Biochemist: The target is a carboxymuconolactone decarboxylase family protein: MSSTAVSPNMEKGLAFFRKHNPAAAQALEEKLGDFAPDLMRLVAEFPFGEMYGRDGLDPKLRQSATLSALACGGHENQLRIHIGIARSLGFTRDELVELFMQLAPYAGFPVTINAVLAVKDIYPDT

The starting binder is a nanobody: QVQLVESGGGVVQPGRSLRLSCAASGFTFEPELMGWYRQAPGKQRELVARIWIIVGSINYADSVKGRFTISRDNSKNTMYLQMNSLKPEDTAVYYCAAIVETEPYKFTLYWGQGTQVTVSS

Predicted starting complex, target first:
Amino acid sequence: MSSTAVSPNMEKGLAFFRKHNPAAAQALEEKLGDFAPDLMRLVAEFPFGEMYGRDGLDPKLRQSATLSALACGGHENQLRIHIGIARSLGFTRDELVELFMQLAPYAGFPVTINAVLAVKDIYPDT
Amino acid sequence: QVQLVESGGGVVQPGRSLRLSCAASGFTFEPELMGWYRQAPGKQRELVARIWIIVGSINYADSVKGRFTISRDNSKNTMYLQMNSLKPEDTAVYYCAAIVETEPYKFTLYWGQGTQVTVSS
């Protein structure tokens, strides 16, 4: 299988990722592009291309589900990437703080505090 | 309503050049990406060159670096592929493509109908 083979969802996913967090997209392409090109393709193709292309849910609701899952799973680097994407998509700082505070009764304060501190790092004073 | 129309394909001998053009129309919003892709018989469609419209950065497939150049004129609606030092392995149908954010968070991929490039002696 050629590493240059393309699919519609791969190209759409790359466009989404580069538009909404270009620094993270560039970094991931640099780290994985030659080392694990199939993983880079799958990351572009499935979460960003396929899932955000589905019609059954408002995209901001999709992003909220993604943020909650990453926070609860302790996936700090991916959480920060997706907070950056949310900022690009028009989420306000206050919206994200409320979103992560909603997790506290179900996932606990350590998860919540870490997620809110990540919002602070990415939204310095907006 | 979005249309991509390729032109400039043909039959040439190895070592020669061709210039492909892609005329684009019907976009409501500026594309995020435009590019050239190719498909040889029995193979998957592959990237040749893409340009990220807003930032202007360009990606080339390793197999064409140094030989092919993607460009746009100052018009937002025409893209070119200059193909120099053509080899028989460059033989394929060449497709123009564009990606547009057609709704918030939704990207649509448009393809042209393709133009045949044949490199043979």

What does the site look like?

Structural biologist: It is largely helical. Target Glu11, Lys12, Arg18 and Lys19 lie among Pro8, Leu14, Ala15, Phe16 and His20, with Tyr52, Pro59 and Leu89 further along the chain. Target loops supply Thr4 to Val6, Arg54 and Asp55. All the structures and binding outcomes we discuss are computed, not measured. Numbering is sequential along each chain, with no antibody scheme.

Biochemist: Call the best design so far the parent. What does Leu109Thr do in the binder's CDR3?

Structural biologist: It is predicted to be deleterious, so the starting design stays the parent. Threonine is smaller and more polar than leucine, but neither design can be placed reliably on the target, leaving no contacts to explain the result.

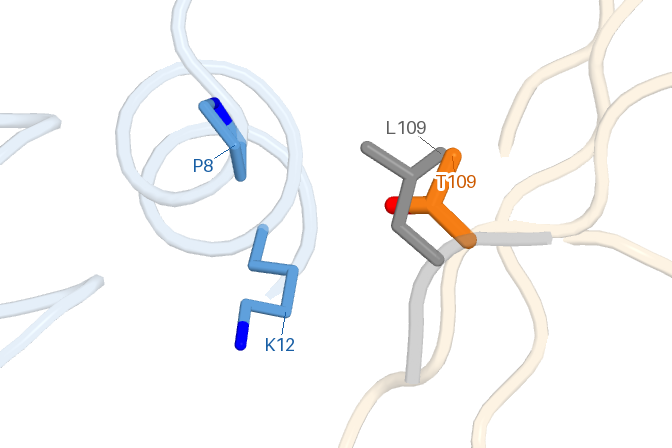
Leu109Thr, with the old side chain in gray, the new one in orange, and target Pro8 and Lys12 in blue. Only one of the repeated predictions is pictured each time, with dashes for its possible hydrogen bonds; some don't hold up in repeat predictions, and the text doesn't count them.

Biochemist: What about Trp52Gln, in CDR2?

Structural biologist: The modelled interface deteriorates, and tryptophan stays. A broad aromatic ring gives way to a flexible amide, though with the binder's position uncertain before and after, I cannot say what is lost.

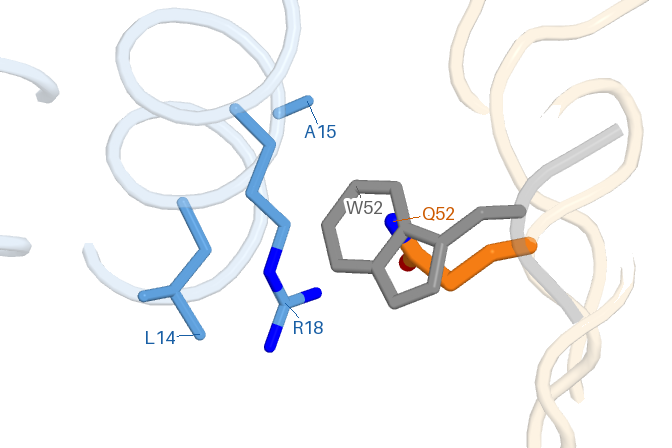
Trp52Gln, shown with target Leu14, Ala15 and Arg18.

Biochemist: And Lys106His, in CDR3?

Structural biologist: That is predicted to be neutral, and the parent is unchanged. Histidine is shorter than lysine and mostly uncharged, but again neither design has a dependable pose to interpret.

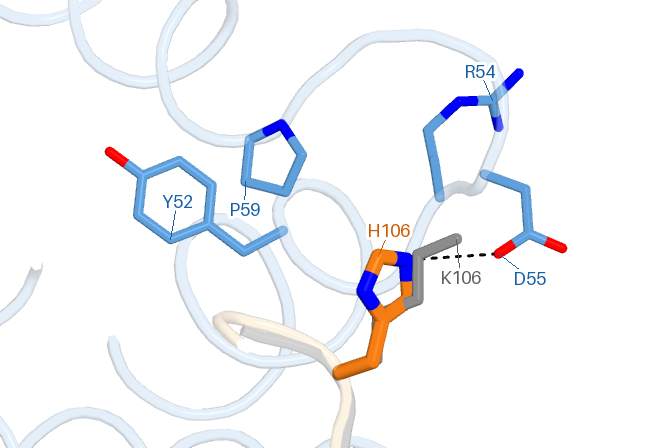
Lys106His, shown with target Tyr52, Arg54, Asp55 and Pro59.

Biochemist: How does Glu32Ile fare in CDR1?

Structural biologist: The prediction is deleterious, so glutamate remains. The substitution exchanges a negative charge for a branched hydrocarbon. The charge may matter, but both placements are too uncertain to show why.

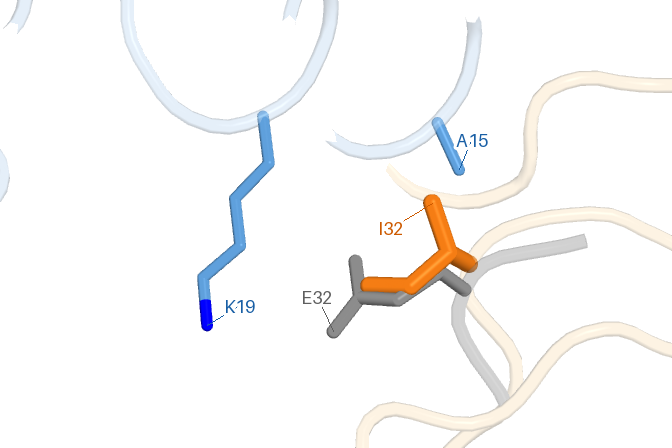
Glu32Ile, with target Ala15 and Lys19.

Biochemist: What happens with Leu109Asp?

Structural biologist: The modelled interface improves, and this variant becomes the parent. The binder now takes a well-defined position, with its Asp109 resting against target Pro8 and Lys12 and forming a salt bridge to that lysine. Since threonine is unfavorable here, I infer that the negative charge helps, more than simply being smaller or more polar than leucine.

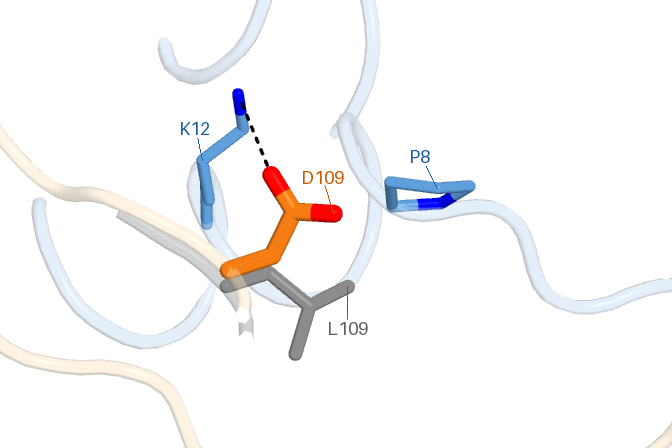
Leu109Asp, with target Pro8 and Lys12.

Biochemist: On that parent, what does Glu32Asp do?

Structural biologist: It is predicted to be strongly deleterious and is dropped. Binder Glu32 lies against target Lys19 and forms a salt bridge with it, whereas the variant has no reliable placement. Aspartate keeps the charge but is a methylene shorter. Taken with the isoleucine result, this suggests that the position needs both charge and reach.

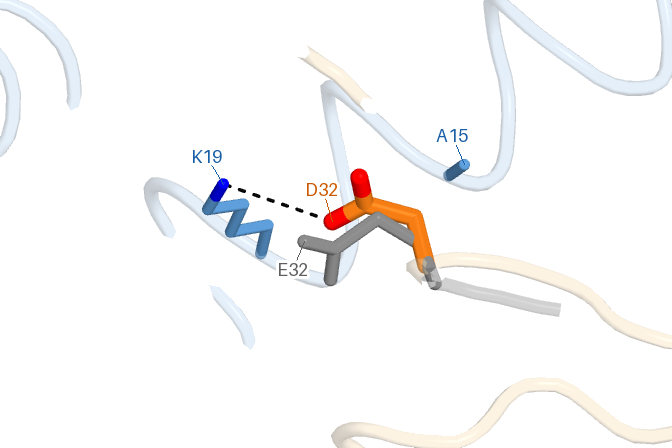
Glu32Asp, with target Ala15 and Lys19.

Biochemist: And Val55Asp, in CDR2?

Structural biologist: This substitution is predicted to be beneficial and is carried forward. The valine has no persistent partner, while binder Asp55 makes a salt bridge with target Arg18. Hydrogen bonds also appear from binder Ser57 to that arginine and from binder Glu46 to target Thr4. An idle position seems to become useful by matching a nearby positive charge.

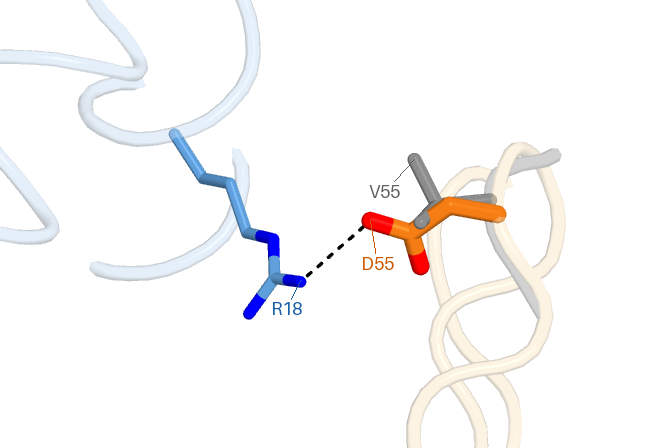
Val55Asp, shown with target Arg18.

Biochemist: What comes of Leu33Asn, in CDR1?

Structural biologist: The modelled interface deteriorates, so leucine is kept. Either side chain only grazes target Glu11 and Ala15. Elsewhere, though, binder Asp109 loses its packing against target Pro8 and Lys12, and binder Trp111 comes away from that proline. Leucine may support the surrounding binding surface in a way that polar asparagine cannot.

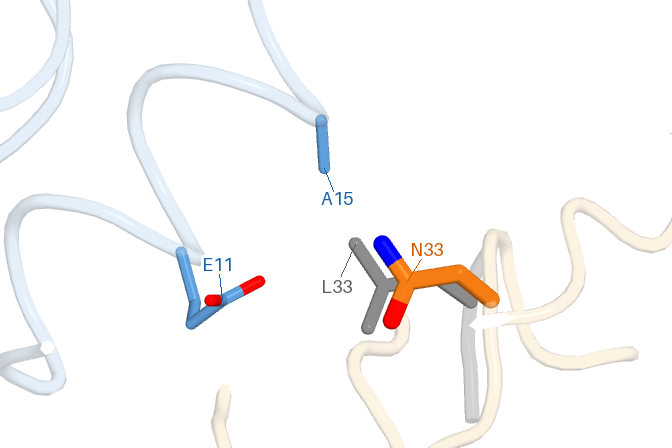
Leu33Asn, with target Glu11 and Ala15.

Biochemist: How about Phe107Trp, in CDR3?

Structural biologist: It is predicted to be deleterious, and the parent stands. Both rings sit against target Lys12, Ala15, Phe16 and Lys19. Binder Tyr105 gains a hydrogen bond to the backbone of target Leu89, but binder Glu32 and Asp109 lose their packing against target Lys19 and Lys12, respectively. The larger ring probably displaces its neighbors.

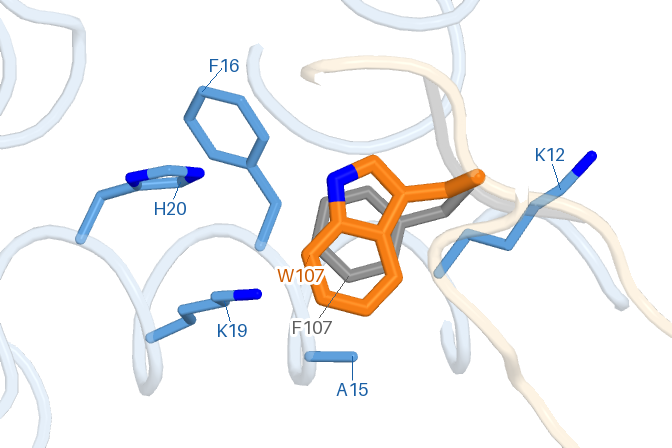
Phe107Trp, with target Lys12, Ala15, Phe16, Lys19 and His20.

Biochemist: What does Asp109Phe do?

Structural biologist: The modelled interface deteriorates sharply, so aspartate stays. Phenylalanine contacts target Pro8, Glu11 and Lys12 but cannot form the salt bridge. Packing is also lost between binder Glu46 and target Thr4, and between binder Trp111 and target Pro8. Added nonpolar surface appears to be a poor exchange for the charge pair.

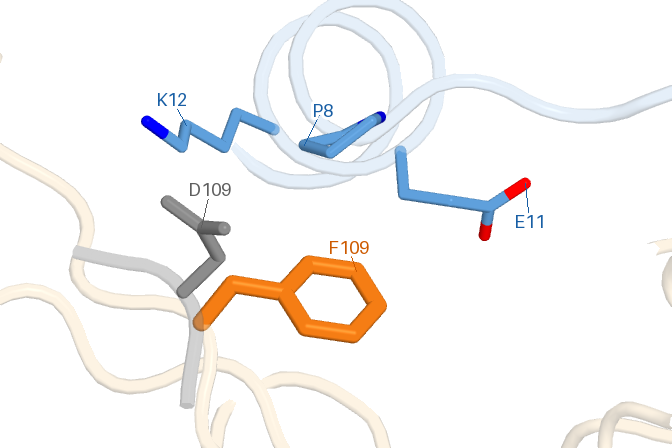
Asp109Phe, with target Pro8, Glu11 and Lys12.

Biochemist: And next door, Thr108Ser?

Structural biologist: The prediction is neutral, and the parent keeps threonine. Both residues merely brush target Lys12, so the methyl group that serine lacks seems to contribute little.

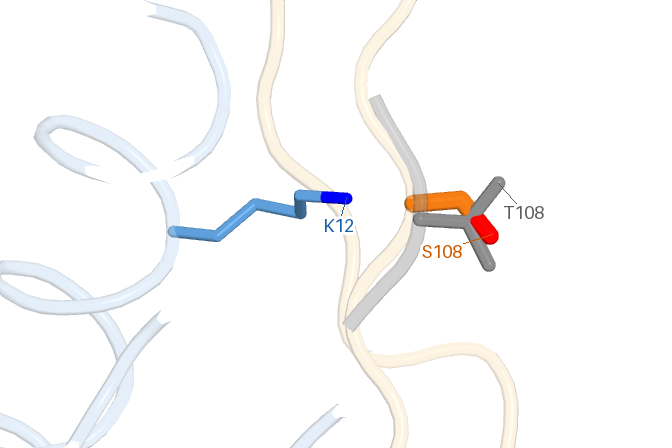
Thr108Ser, shown with target Lys12.

Biochemist: How does Lys106Arg compare with the parent?

Structural biologist: The modelled interface is about as good as before, so lysine remains. Arginine preserves lysine's salt bridge to the target's Asp55, adds packing against it, and hydrogen-bonds to the backbone of target Arg54. Those extra contacts bring no clear predicted advantage.

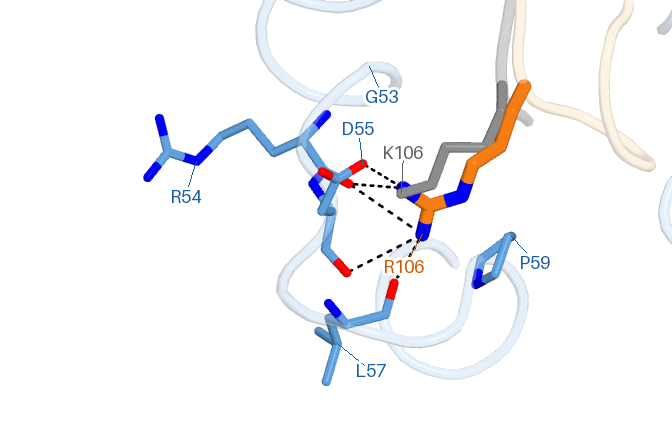
Lys106Arg, with target Gly53, Arg54, Asp55, Leu57 and Pro59.

Biochemist: What about Arg50His, in CDR2?

Structural biologist: That is predicted to be strongly deleterious, and arginine is retained. Its salt bridge with target Glu11 becomes a hydrogen bond from histidine. Binder Leu33 settles against that glutamate, but in the binder's framework Gln44 loses target Ala5, and Glu46 loses its packing and hydrogen bond with target Thr4. Arginine's length and charge may hold the binder in register.

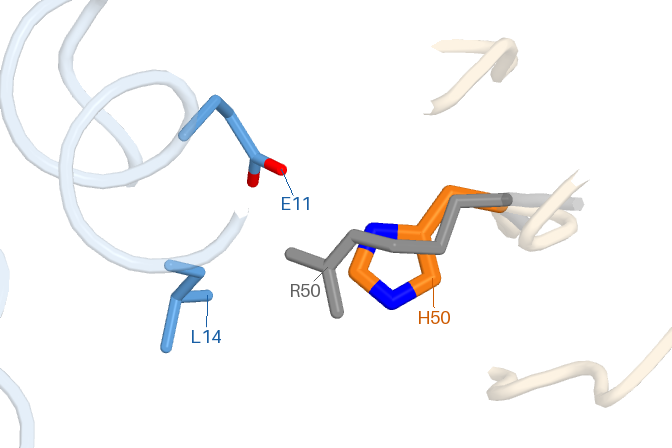
Arg50His, with target Glu11 and Leu14.

Biochemist: And Asp109Tyr?

Structural biologist: The modelled interface deteriorates, and the variant is set aside. Tyrosine still lies against target Pro8 and Lys12, but trades the salt bridge for a hydrogen bond to target Glu11. Binder Glu32, Leu33 and Ile54 gain packing. However, binder Gln44 leaves target Ala5, binder Arg45 loses its backbone hydrogen bond with target Val6, and binder Asp55 loses its salt bridge to target Arg18. The variants at 109 together point to a small, acidic side chain.

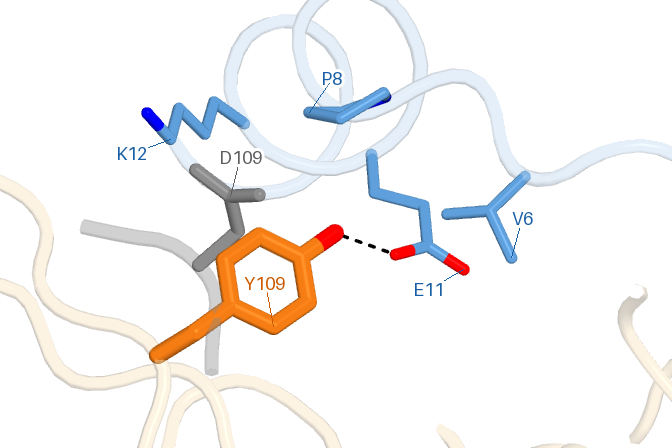
Asp109Tyr, with target Val6, Pro8, Glu11 and Lys12.

Biochemist: What happens with Leu33Gly?

Structural biologist: A large deterioration is predicted, so leucine stays. Although it makes only glancing contact with target Glu11 and Ala15, removing its side chain leaves the binder without a trustworthy pose. As with asparagine, I suspect a loss of structural support, here perhaps compounded by glycine's flexibility.

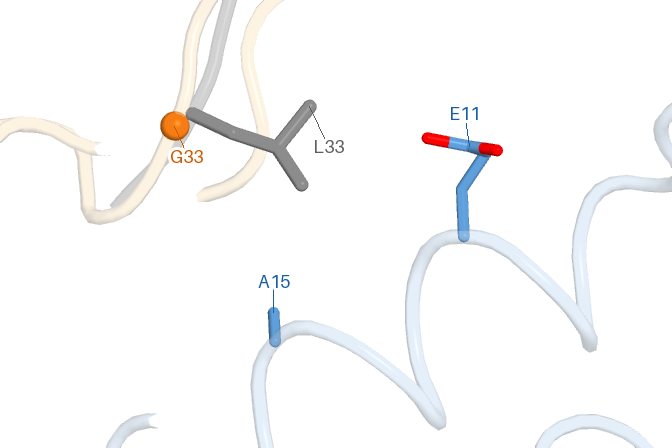
Leu33Gly, with target Glu11 and Ala15.

Biochemist: And Tyr105Gly, in CDR3?

Structural biologist: The modelled interface improves, making this the new parent. Tyrosine rests against target Phe16, Tyr52, Pro59, Gln63 and Leu89, an area that glycine only skims. Binder Lys106 now hydrogen-bonds to the backbone of target Gly53, and binder Phe107 reaches target His20, although binder Glu101 loses packing against target Lys19. Less bulk or more backbone freedom may let the loop seat its other residues better.

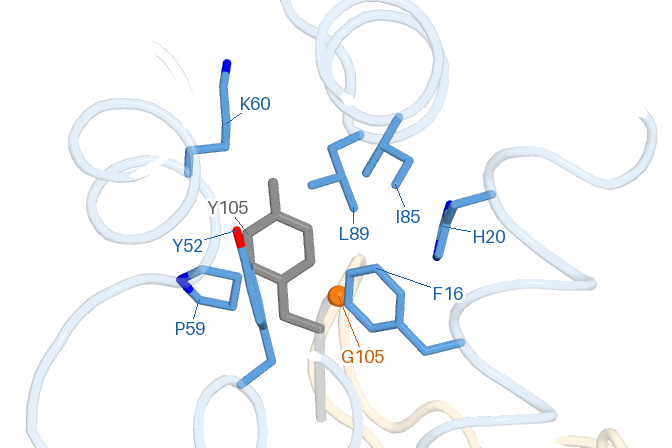
Tyr105Gly, with target Phe16, His20, Tyr52, Pro59 and Leu89.

Biochemist: What does Trp52Gln do on this parent?

Structural biologist: It is predicted to be strongly deleterious, and tryptophan is kept. The ring covers target Leu14, Ala15 and Arg18, whereas glutamine finds no lasting contact. Binder Asp55 and Ser57 also lose their bonds to that arginine, and binder Glu101 regaining its packing against target Lys19 does not compensate. The ring probably both buries nonpolar surface and positions the arginine for its polar partners.

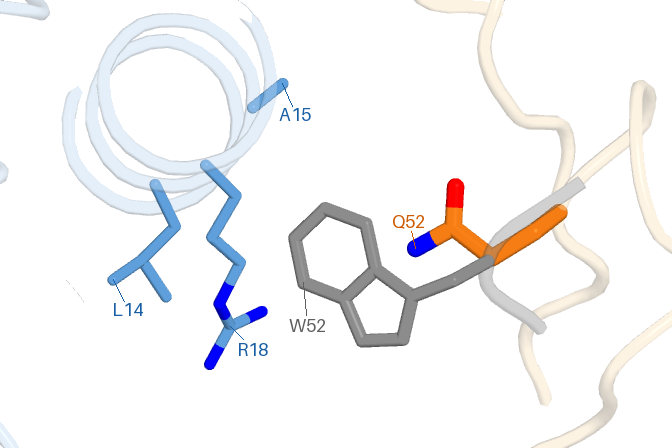
Trp52Gln, with target Leu14, Ala15 and Arg18.

Biochemist: Which design is best overall?

Structural biologist: The one carrying Val55Asp, Tyr105Gly and Leu109Asp. Its interface is confidently modelled, and it is predicted to be far better than the start. Its sequence is: QVQLVESGGGVVQPGRSLRLSCAASGFTFEPELMGWYRQAPGKQRELVARIWIIDGSINYADSVKGRFTISRDNSKNTMYLQMNSLKPEDTAVYYCAAIVETEPGKFTDYWGQGTQVTVSS

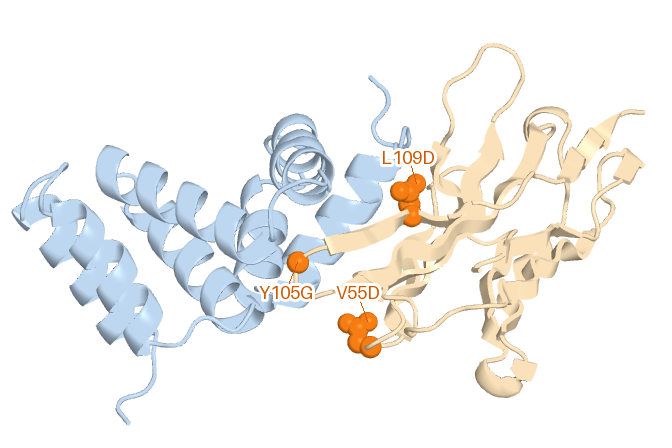
The whole final complex, with the target in pale blue, the binder in pale orange, and side chains that differ from the start as orange spheres.

Biochemist: So what does this target want from a binder?

Structural biologist: The predictions favor complementary charges along the target's helix: binder Asp109 for target Lys12, Asp55 for target Arg18, Glu32 and Glu101 for target Lys19, and Arg50 for target Glu11. They also favor well-fitted aromatic rings, binder Trp52 and Phe107, against that helix, with Leu33 as likely support and glycine over tyrosine at 105. The binder's framework contributes too, with Gln44 to Leu47 running along target Thr4 to Val6, Tyr37 meeting target Glu11, and Trp111 against target Pro8. Binder positions 106 and 108 tolerate the substitutions tried.

The predictions disfavor shortening the acid at binder position 32, giving up the charge at 32, 50 or 109, enlarging the ring at 107, or removing hydrophobic bulk at 33 or 52. They reward side chains that suit their target partner while leaving neighboring contacts in place.